A minibinder against an LprI family lysozyme inhibitor

An arginine on a target helix, with a leucine one turn away, offers a binder both a charged tip to pair with and a long aliphatic stem to lean on. It belongs to a largely helical, basic surface of a lysozyme inhibitor LprI family protein from Sphingomonadaceae.

Target sequence: MSRRAHVMLVVLVGTFVEPAMGGGVMSPYATERQLRQCLARPANASTAAQVECQAAAGKAYDRRMNLAYAALLRRLSGPAAEKLRVAQRAWLRFRNANSEAGRALFATRQGTIYSPIFAAGQIATVRDRAIVLETQLRILAVDD

The starting minibinder, 63 residues long: MSEEDIDEVIEVLESMAKSDDISESEIKEAIEIVKEFLNDGDLSKKQTKTFAELAPKLEERLQ

Co-folded model of the target and the binder:
């Protein structure tokens, strides 16, 4: 939160930028706010409902990441678009390998504790990538 | 834009069209991307058909 809160507070000063509380392309905090609201609902107090809140946030960050990626490919020149594609494929390979390593680690534990920390880490990885790509897209929009 | 770049965009948009929990703002962003690709004319006949078919699928998701 601290690094993103610092950047987000600075970026969202203007009145013509959509409010941080709204959904959509202009607010990098909207998905986190929706997650916190989902987790806080009394109807969602069970562990299963909490996992569903996390999964929904993960899907939302994945969609945000892919929409930003598609928009960047559209706006970049051929050589730059190719480098972005290579980077995105490398990131996907990293994410998949990291997920496998996490599953292998927790499979060595004979425990009832499947780690919510592992699940939250997976979501955070996708969130961070989505925000990087969305920031790059905003930079291109400024330079028009 | 390479054909591979366009194919990756198509995969993203097709996934959006099938998603059960996609938001209205995400659908609107996807539609804008489809319009941008259709307006520039860089597409093959096959790709143009694919984007043209995606637009109504996404618009159905708006209600």
């Amino acid at each position: 939160m601290s690094r993103r809160a610092h950047v987000m507070l600075v970026v969202l000063v203007g009145t013509f930028v959509e409010p941080a509380m709204g959904g959509g392309v202009m607010s990098p905090y909207a998905t986190e706010r929706q997650l916190r609201q989902c987790l806080a609902r009394p109807a969602n107090a069970s562990t299963a409902a909490q996992v569903e809140c996390q999964a929904a946030a993960g899907k939302a960050y994945d969609r945000r990441m892919n929409l930003a990626y598609a928009a960047l490919l559209r706006r970049l020149s051929g050589p730059a678009a190719e480098k972005l594609r290579v980077a995105q494929r490398a990131w996907l390979r990293f994410r998949n390998a990291n997920s496998e390593a996490g599953r292998a680690l927790f499979a060595t534990r004979q425990g009832t504790i499947y780690s919510p920390i592992f699940a939250a880490g997976q979501i955070a990885t996708v969130r961070d990538r989505a925000i990087v790509l969305e920031t790059q897209l905003r930079i291109l929009a400024v330079d028009d | 834009m390479s054909e591979e770049d366009i194919d990756e965009v198509i995969e993203v948009l097709e996934s959006m069209a099938k998603s059960d929990d996609i938001s209205e703002s995400e659908i609107k962003e996807a539609i804008e991307i489809v319009k941008e690709f259709l307006n520039d004319g860089d597409l093959s006949k096959k790709q143009t058909k694919t984007f043209a078919e995606l637009a109504p699928k996404l618009e159905e998701r708006l209600q």

All structures and binding effects here were computed rather than measured, and may be mistaken.

The first step, M16L in helix 1, came out ahead in the prediction. The starting binder could not be placed reliably, whereas Leu16 settled against target Arg63 and Leu67. A branched, less flexible side chain may have suited that nonpolar patch. This became the working design.

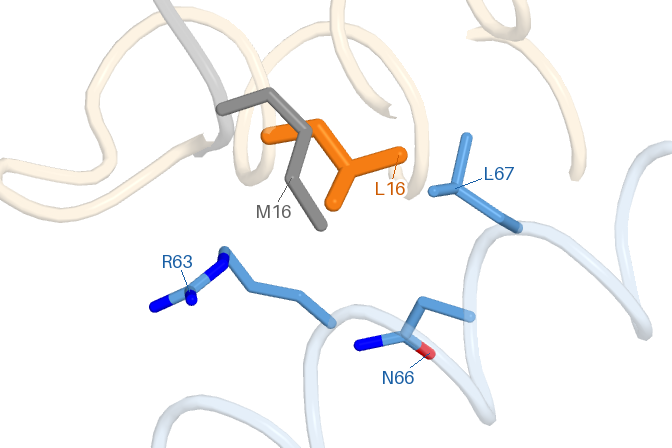
M16L beside target Arg63, Asn66 and Leu67, with the old side chain gray, the new one orange and target residues blue. Only one of the repeated predictions is pictured each time, with dashes for its possible hydrogen bonds; the discussion ignores those that don't recur across predictions.

The loop substitutions M1P and D21E were predicted to stabilize the complex greatly, and both were kept. Pro1 retained methionine's contact with target Leu73 and added Arg74. Glu21 preserved a backbone hydrogen bond with target Arg63 and, a methylene longer than aspartate, formed salt bridges to Lys59 and Arg63. Binder Glu29 also met target Leu67. Either substitution could have supplied the gain.

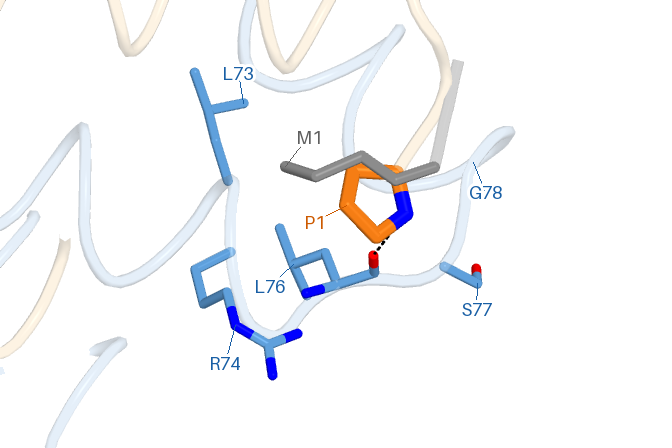
M1P near target Leu73 and Arg74, with the old binder laid onto the new pose.

S19Q in the loop with F37W in helix 2 came out far behind in the prediction. Gln19 leaned on target Arg63, which serine had only grazed, and Trp37 added target Leu73 to phenylalanine's Arg74 contact. However, binder Pro1 lost target Arg74, and binder Glu8 lost Leu73. The extra bulk may have displaced helix 1.

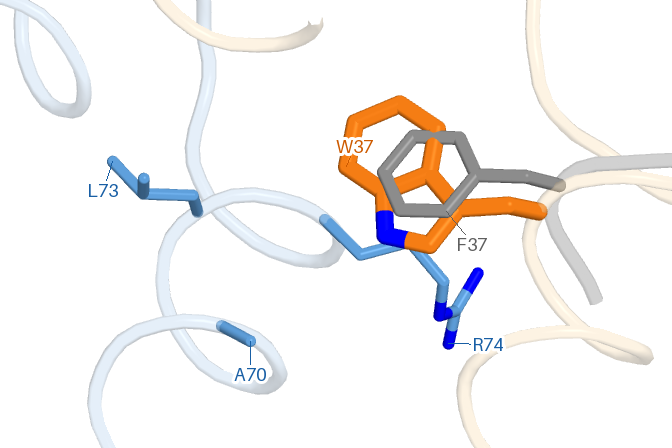
F37W beside target Ala70, Leu73 and Arg74.

Together, V9A and I27A were computed to be favorable and joined the working design. In helix 1, Ala9 kept target Leu73 but gave up Ala70, which binder Leu13 now reached. Binder Glu36 gained a backbone hydrogen bond with target Arg74. Position 27, in helix 2, had no lasting target contact either way. A smaller residue 9 perhaps let the helices seat more closely, though neither substitution was tried alone.

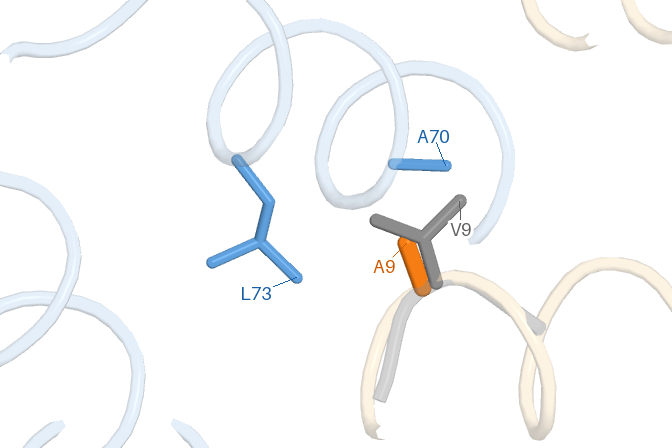
V9A beside target Ala70 and Leu73.

D5Q in helix 1 and I33W in helix 2 were predicted to destabilize the complex severely. Gln5 traded aspartate's salt bridge with target Arg85 for hydrogen bonds to the backbone of Leu73 and Leu76. Ile33 had covered target Leu67, Ala70 and Ala71, whereas tryptophan lay against Ala71 and Arg74. A new salt bridge from binder Glu36 to target Arg74 apparently could not compensate.

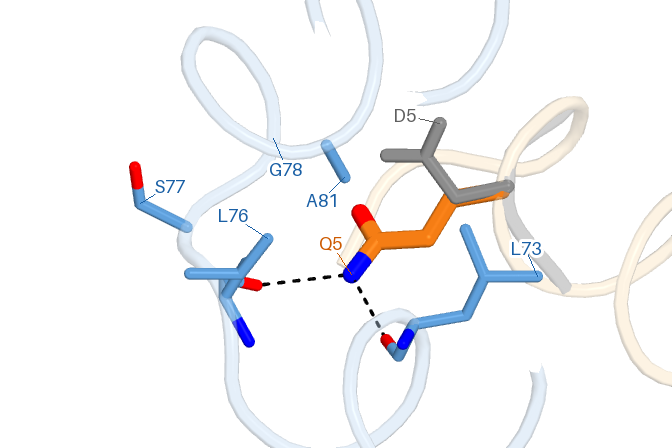
D5Q near target Leu73, Leu76 and Ala81, with the old binder laid onto the new pose.

The loop substitution I22M left the prediction about level and was not kept. Isoleucine had rested on target Arg63 while methionine only brushed it, suggesting that this contact contributed little.

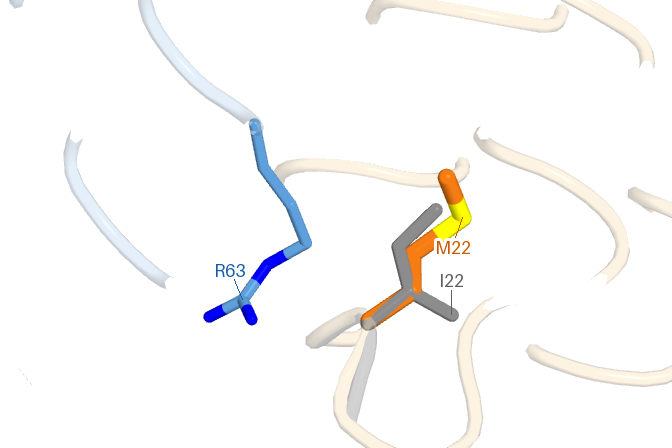
I22M beside target Arg63.

Pairing E11I with E21Q made no appreciable computed difference, so the working design stood. Position 11, in helix 1, held no steady contact before or after. Gln21 exchanged the salt bridge to target Lys59 for a backbone hydrogen bond with Arg63.

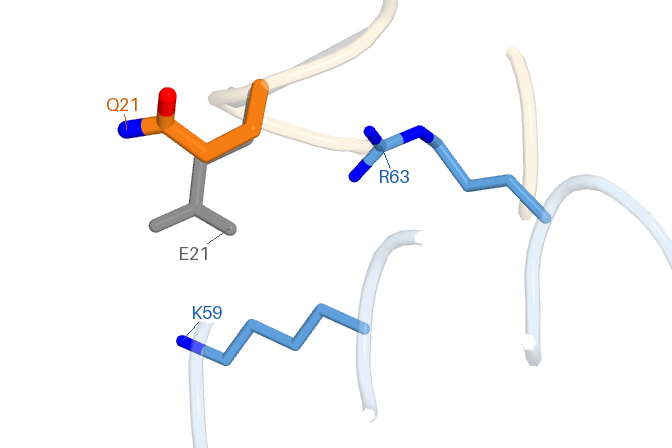
E21Q beside target Lys59 and Arg63.

L13V in helix 1 was computed to be roughly neutral and was set aside. The shorter valine scarcely reached target Ala70, where leucine had rested, so snug contact there seemed dispensable.

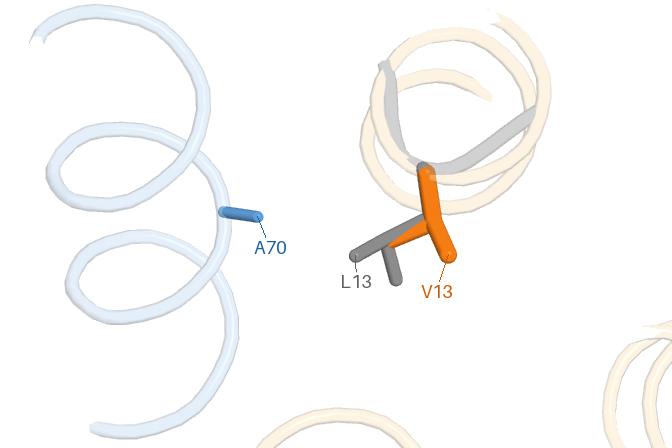
L13V beside target Ala70.

With E4D and E11M, both in helix 1, the prediction came out even, and neither was retained. The shorter Asp4 lost glutamate's packing and salt bridge with target Arg85, and Met11 found no regular partner. Binder Asp5, which also paired with Arg85, may have sufficed.

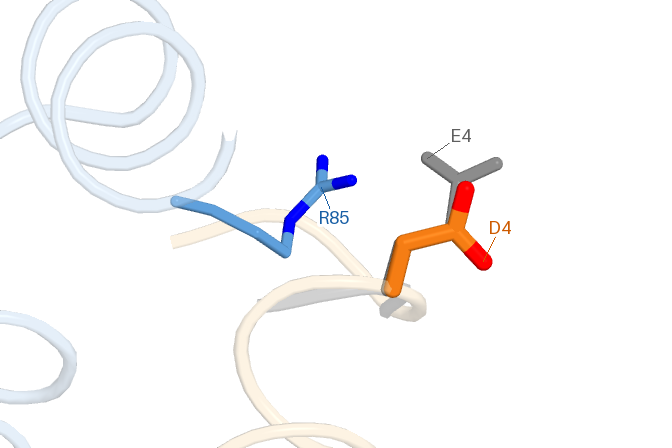
E4D beside target Arg85.

At the amino terminus, P1N had little predicted effect and was not adopted. Asparagine replaced proline's packing against target Leu73 with hydrogen bonds to that residue's backbone and to Arg74, and binder Glu26 reached target Met26. Meanwhile binder Ala9 lost target Leu73, and target Arg74 lost its hydrogen bond with binder Glu36 and its salt bridge with binder Asp40. Gains and losses plausibly cancelled.

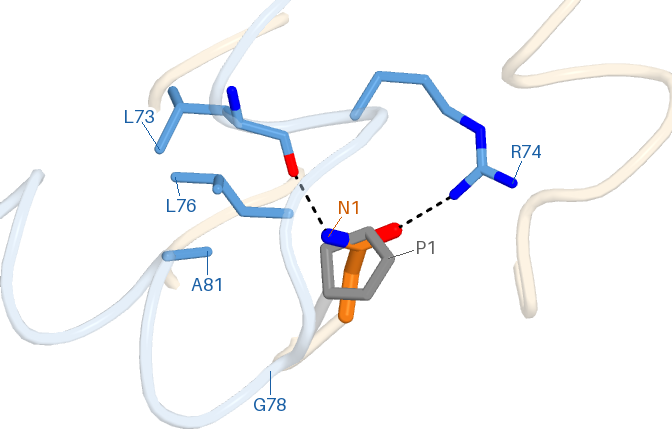
P1N near target Leu73, Arg74 and Ala81.

E21Q alone tied with the working design in the prediction, and glutamate stayed. The salt bridge to target Lys59 again gave way to a backbone hydrogen bond with Arg63, implying that this loop position did not need a charge.

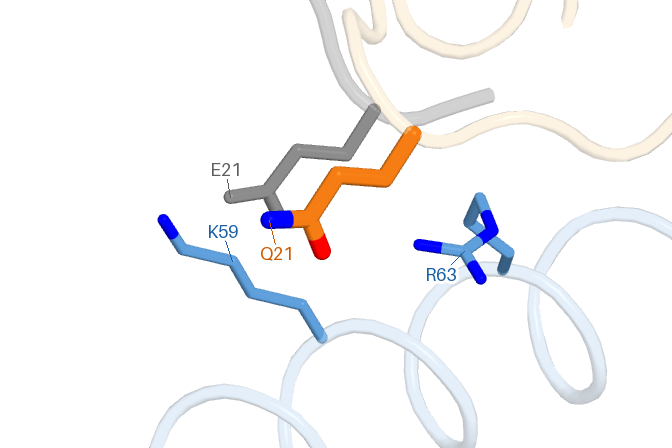
E21Q with target Lys59 and Arg63.

Combining P1N with D40N in helix 2 was computed to change little, and both were dropped. Asn1 made the same hydrogen bonds as before, with the same losses at binder Ala9 and Glu36. Neutral Asn40 only skimmed target Arg74, so aspartate's salt bridge looked expendable, at least alongside Asn1.

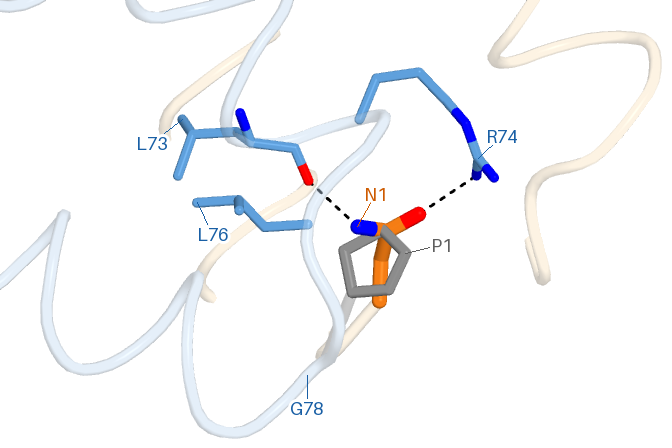
P1N near target Leu73, Arg74 and Leu76.

E26Q in helix 2 was computed to be unfavorable. Glutamine stayed against target Leu67 but lost glutamate's salt bridge and packing with Arg63. In the binder's loop, Glu21 also let go of target Lys59, and Ile22 of target Arg63. Because glutamine is nearly the same size as glutamate, the charge probably anchored this region.

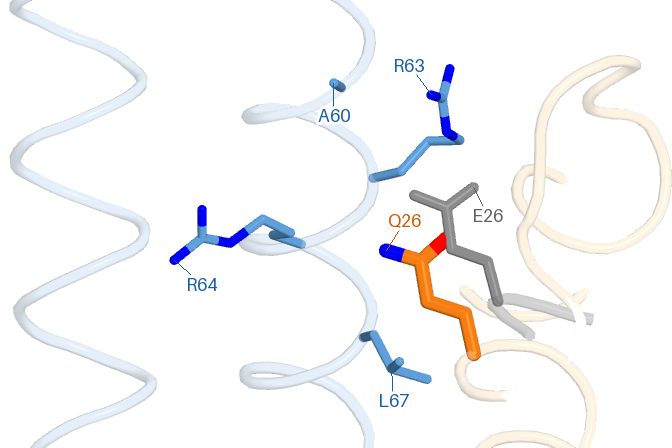
E26Q near target Arg63 and Leu67.

L16F with I22L fell behind in the prediction. Phe16 touched the same target residues as leucine, Arg63, Asn66 and Leu67, while Leu22 largely withdrew from Arg63 and binder Leu13 lost target Ala70. Similar losses had been tolerated earlier, so the ring may have fitted poorly, but the contacts did not settle the cause.

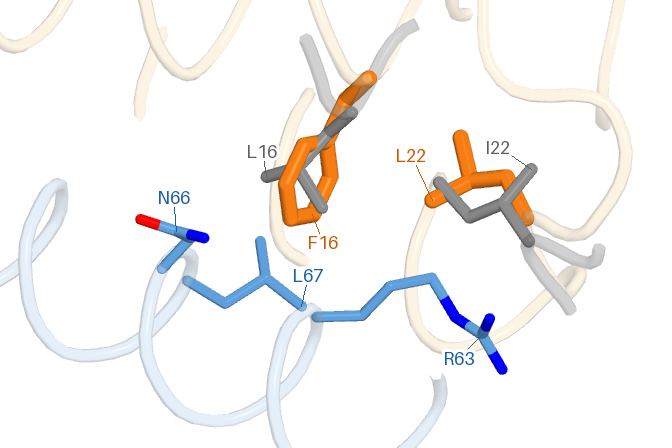
L16F and I22L beside target Arg63, Asn66 and Leu67.

In the loop, S19I and E21A were predicted to destabilize the complex. Ile19 made fuller contact with target Arg63 than serine had, while Ala21 lost the salt bridge to target Lys59 and hardly met Arg63. Glutamine had shed that bridge harmlessly, so the cost may have come from making the loop less polar or altering its shape.

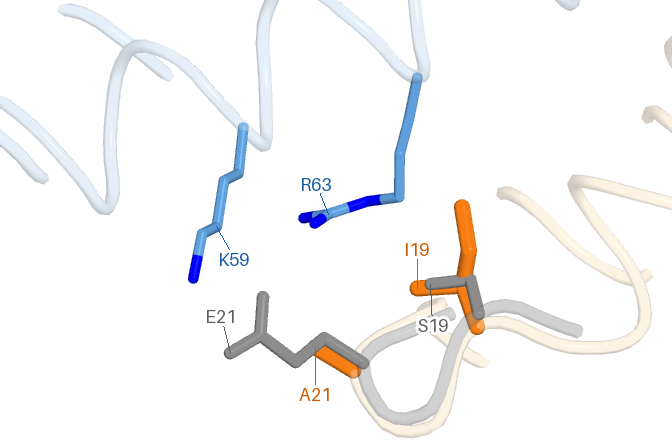
S19I and E21A beside target Lys59 and Arg63.

The step combining E8Y in helix 1 and E29I in helix 2 was computed to be strongly unfavorable. The binder no longer had a dependable placement. Glu8 had hydrogen-bonded to target Tyr69, lain against Tyr69, Leu73 and Arg85, and paired with Arg89, whereas Glu29 had simply rested on target Leu67. Losing the Glu8 network seemed the likelier cause, though it was not isolated.

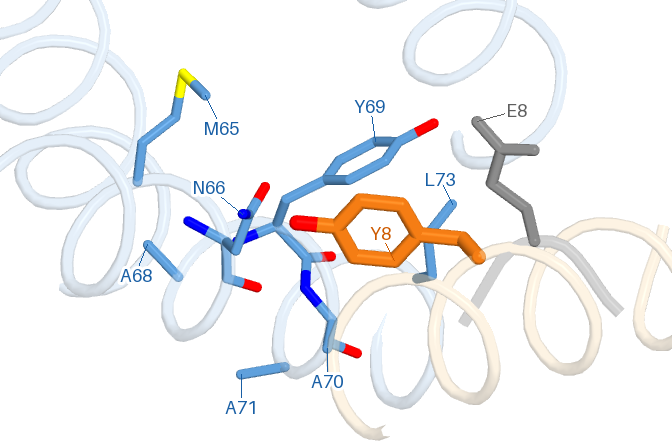
E8Y near target Tyr69 and Leu73, with the variant laid onto the earlier design's pose.

E11D with E21S came out level in the prediction, leaving the working design unchanged. Position 11 still did not engage the target. Ser21 hydrogen-bonded to target Arg63 in place of the Lys59 salt bridge, apparently a fair exchange.

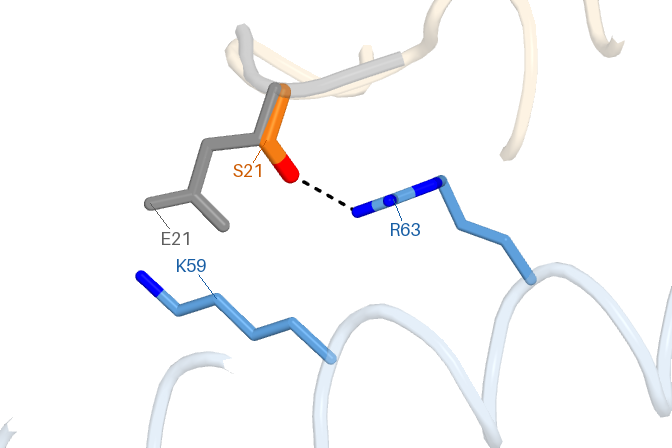
E21S beside target Lys59 and Arg63.

L13R was predicted to destabilize the complex greatly. Leucine had sat against target Ala70, and with arginine no reliable binding arrangement emerged. Since valine was tolerated, the likely trouble was forcing a long, positive side chain onto a nonpolar spot among the target's arginines.

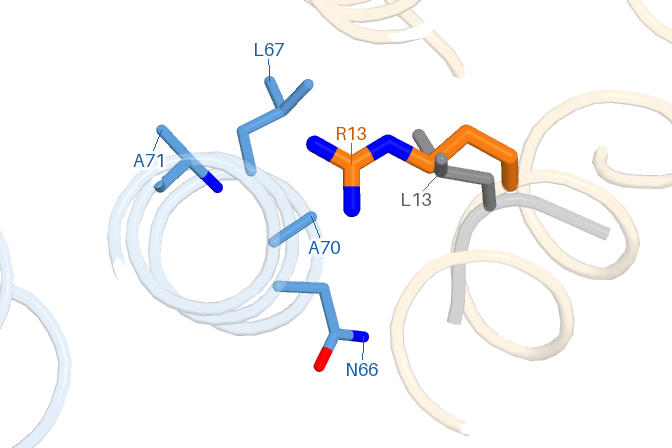
L13R near target Leu67 and Ala70, with the variant laid onto the earlier design's pose.

The best design overall carried M1P, V9A, M16L, D21E and I27A. It came out far ahead of the start in the prediction, with a confidently modelled interface.

Its sequence: PSEEDIDEAIEVLESLAKSDEISESEAKEAIEIVKEFLNDGDLSKKQTKTFAELAPKLEERLQ

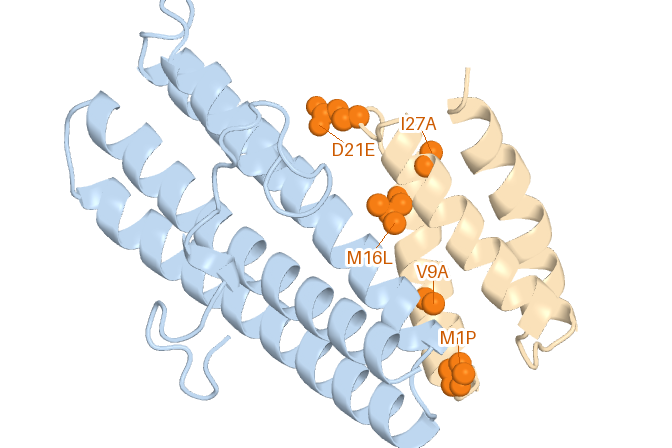
The whole final complex, with the target pale blue, the binder pale orange and side chains that differ from the start as orange spheres.

The predictions favored a binder with compact nonpolar side chains at the center of the interface and acids around them. Leu16 lay against target Arg63, Asn66 and Leu67, and Ile33 covered target Leu67, Ala70 and Ala71. Position 13 accepted leucine or valine near target Ala70, while Ala9 and Pro1 met target Leu73. Among the acids, the clearest case was Glu26 opposite target Arg63. Glu8, facing target Tyr69 and Arg89, and Asp5, facing target Arg85, also looked worth keeping, on the evidence of paired substitutions.

The binder's positions 1, 4, 11 and 40 were more forgiving, and position 21 accepted glutamate, glutamine or serine. The predictions argued against neutralizing Glu26, placing arginine at 13, or making loop positions 19 and 21 both nonpolar. Every variant that introduced a larger aromatic side chain, at 8, 16, 33 or 37, also fell behind, although each carried a second substitution.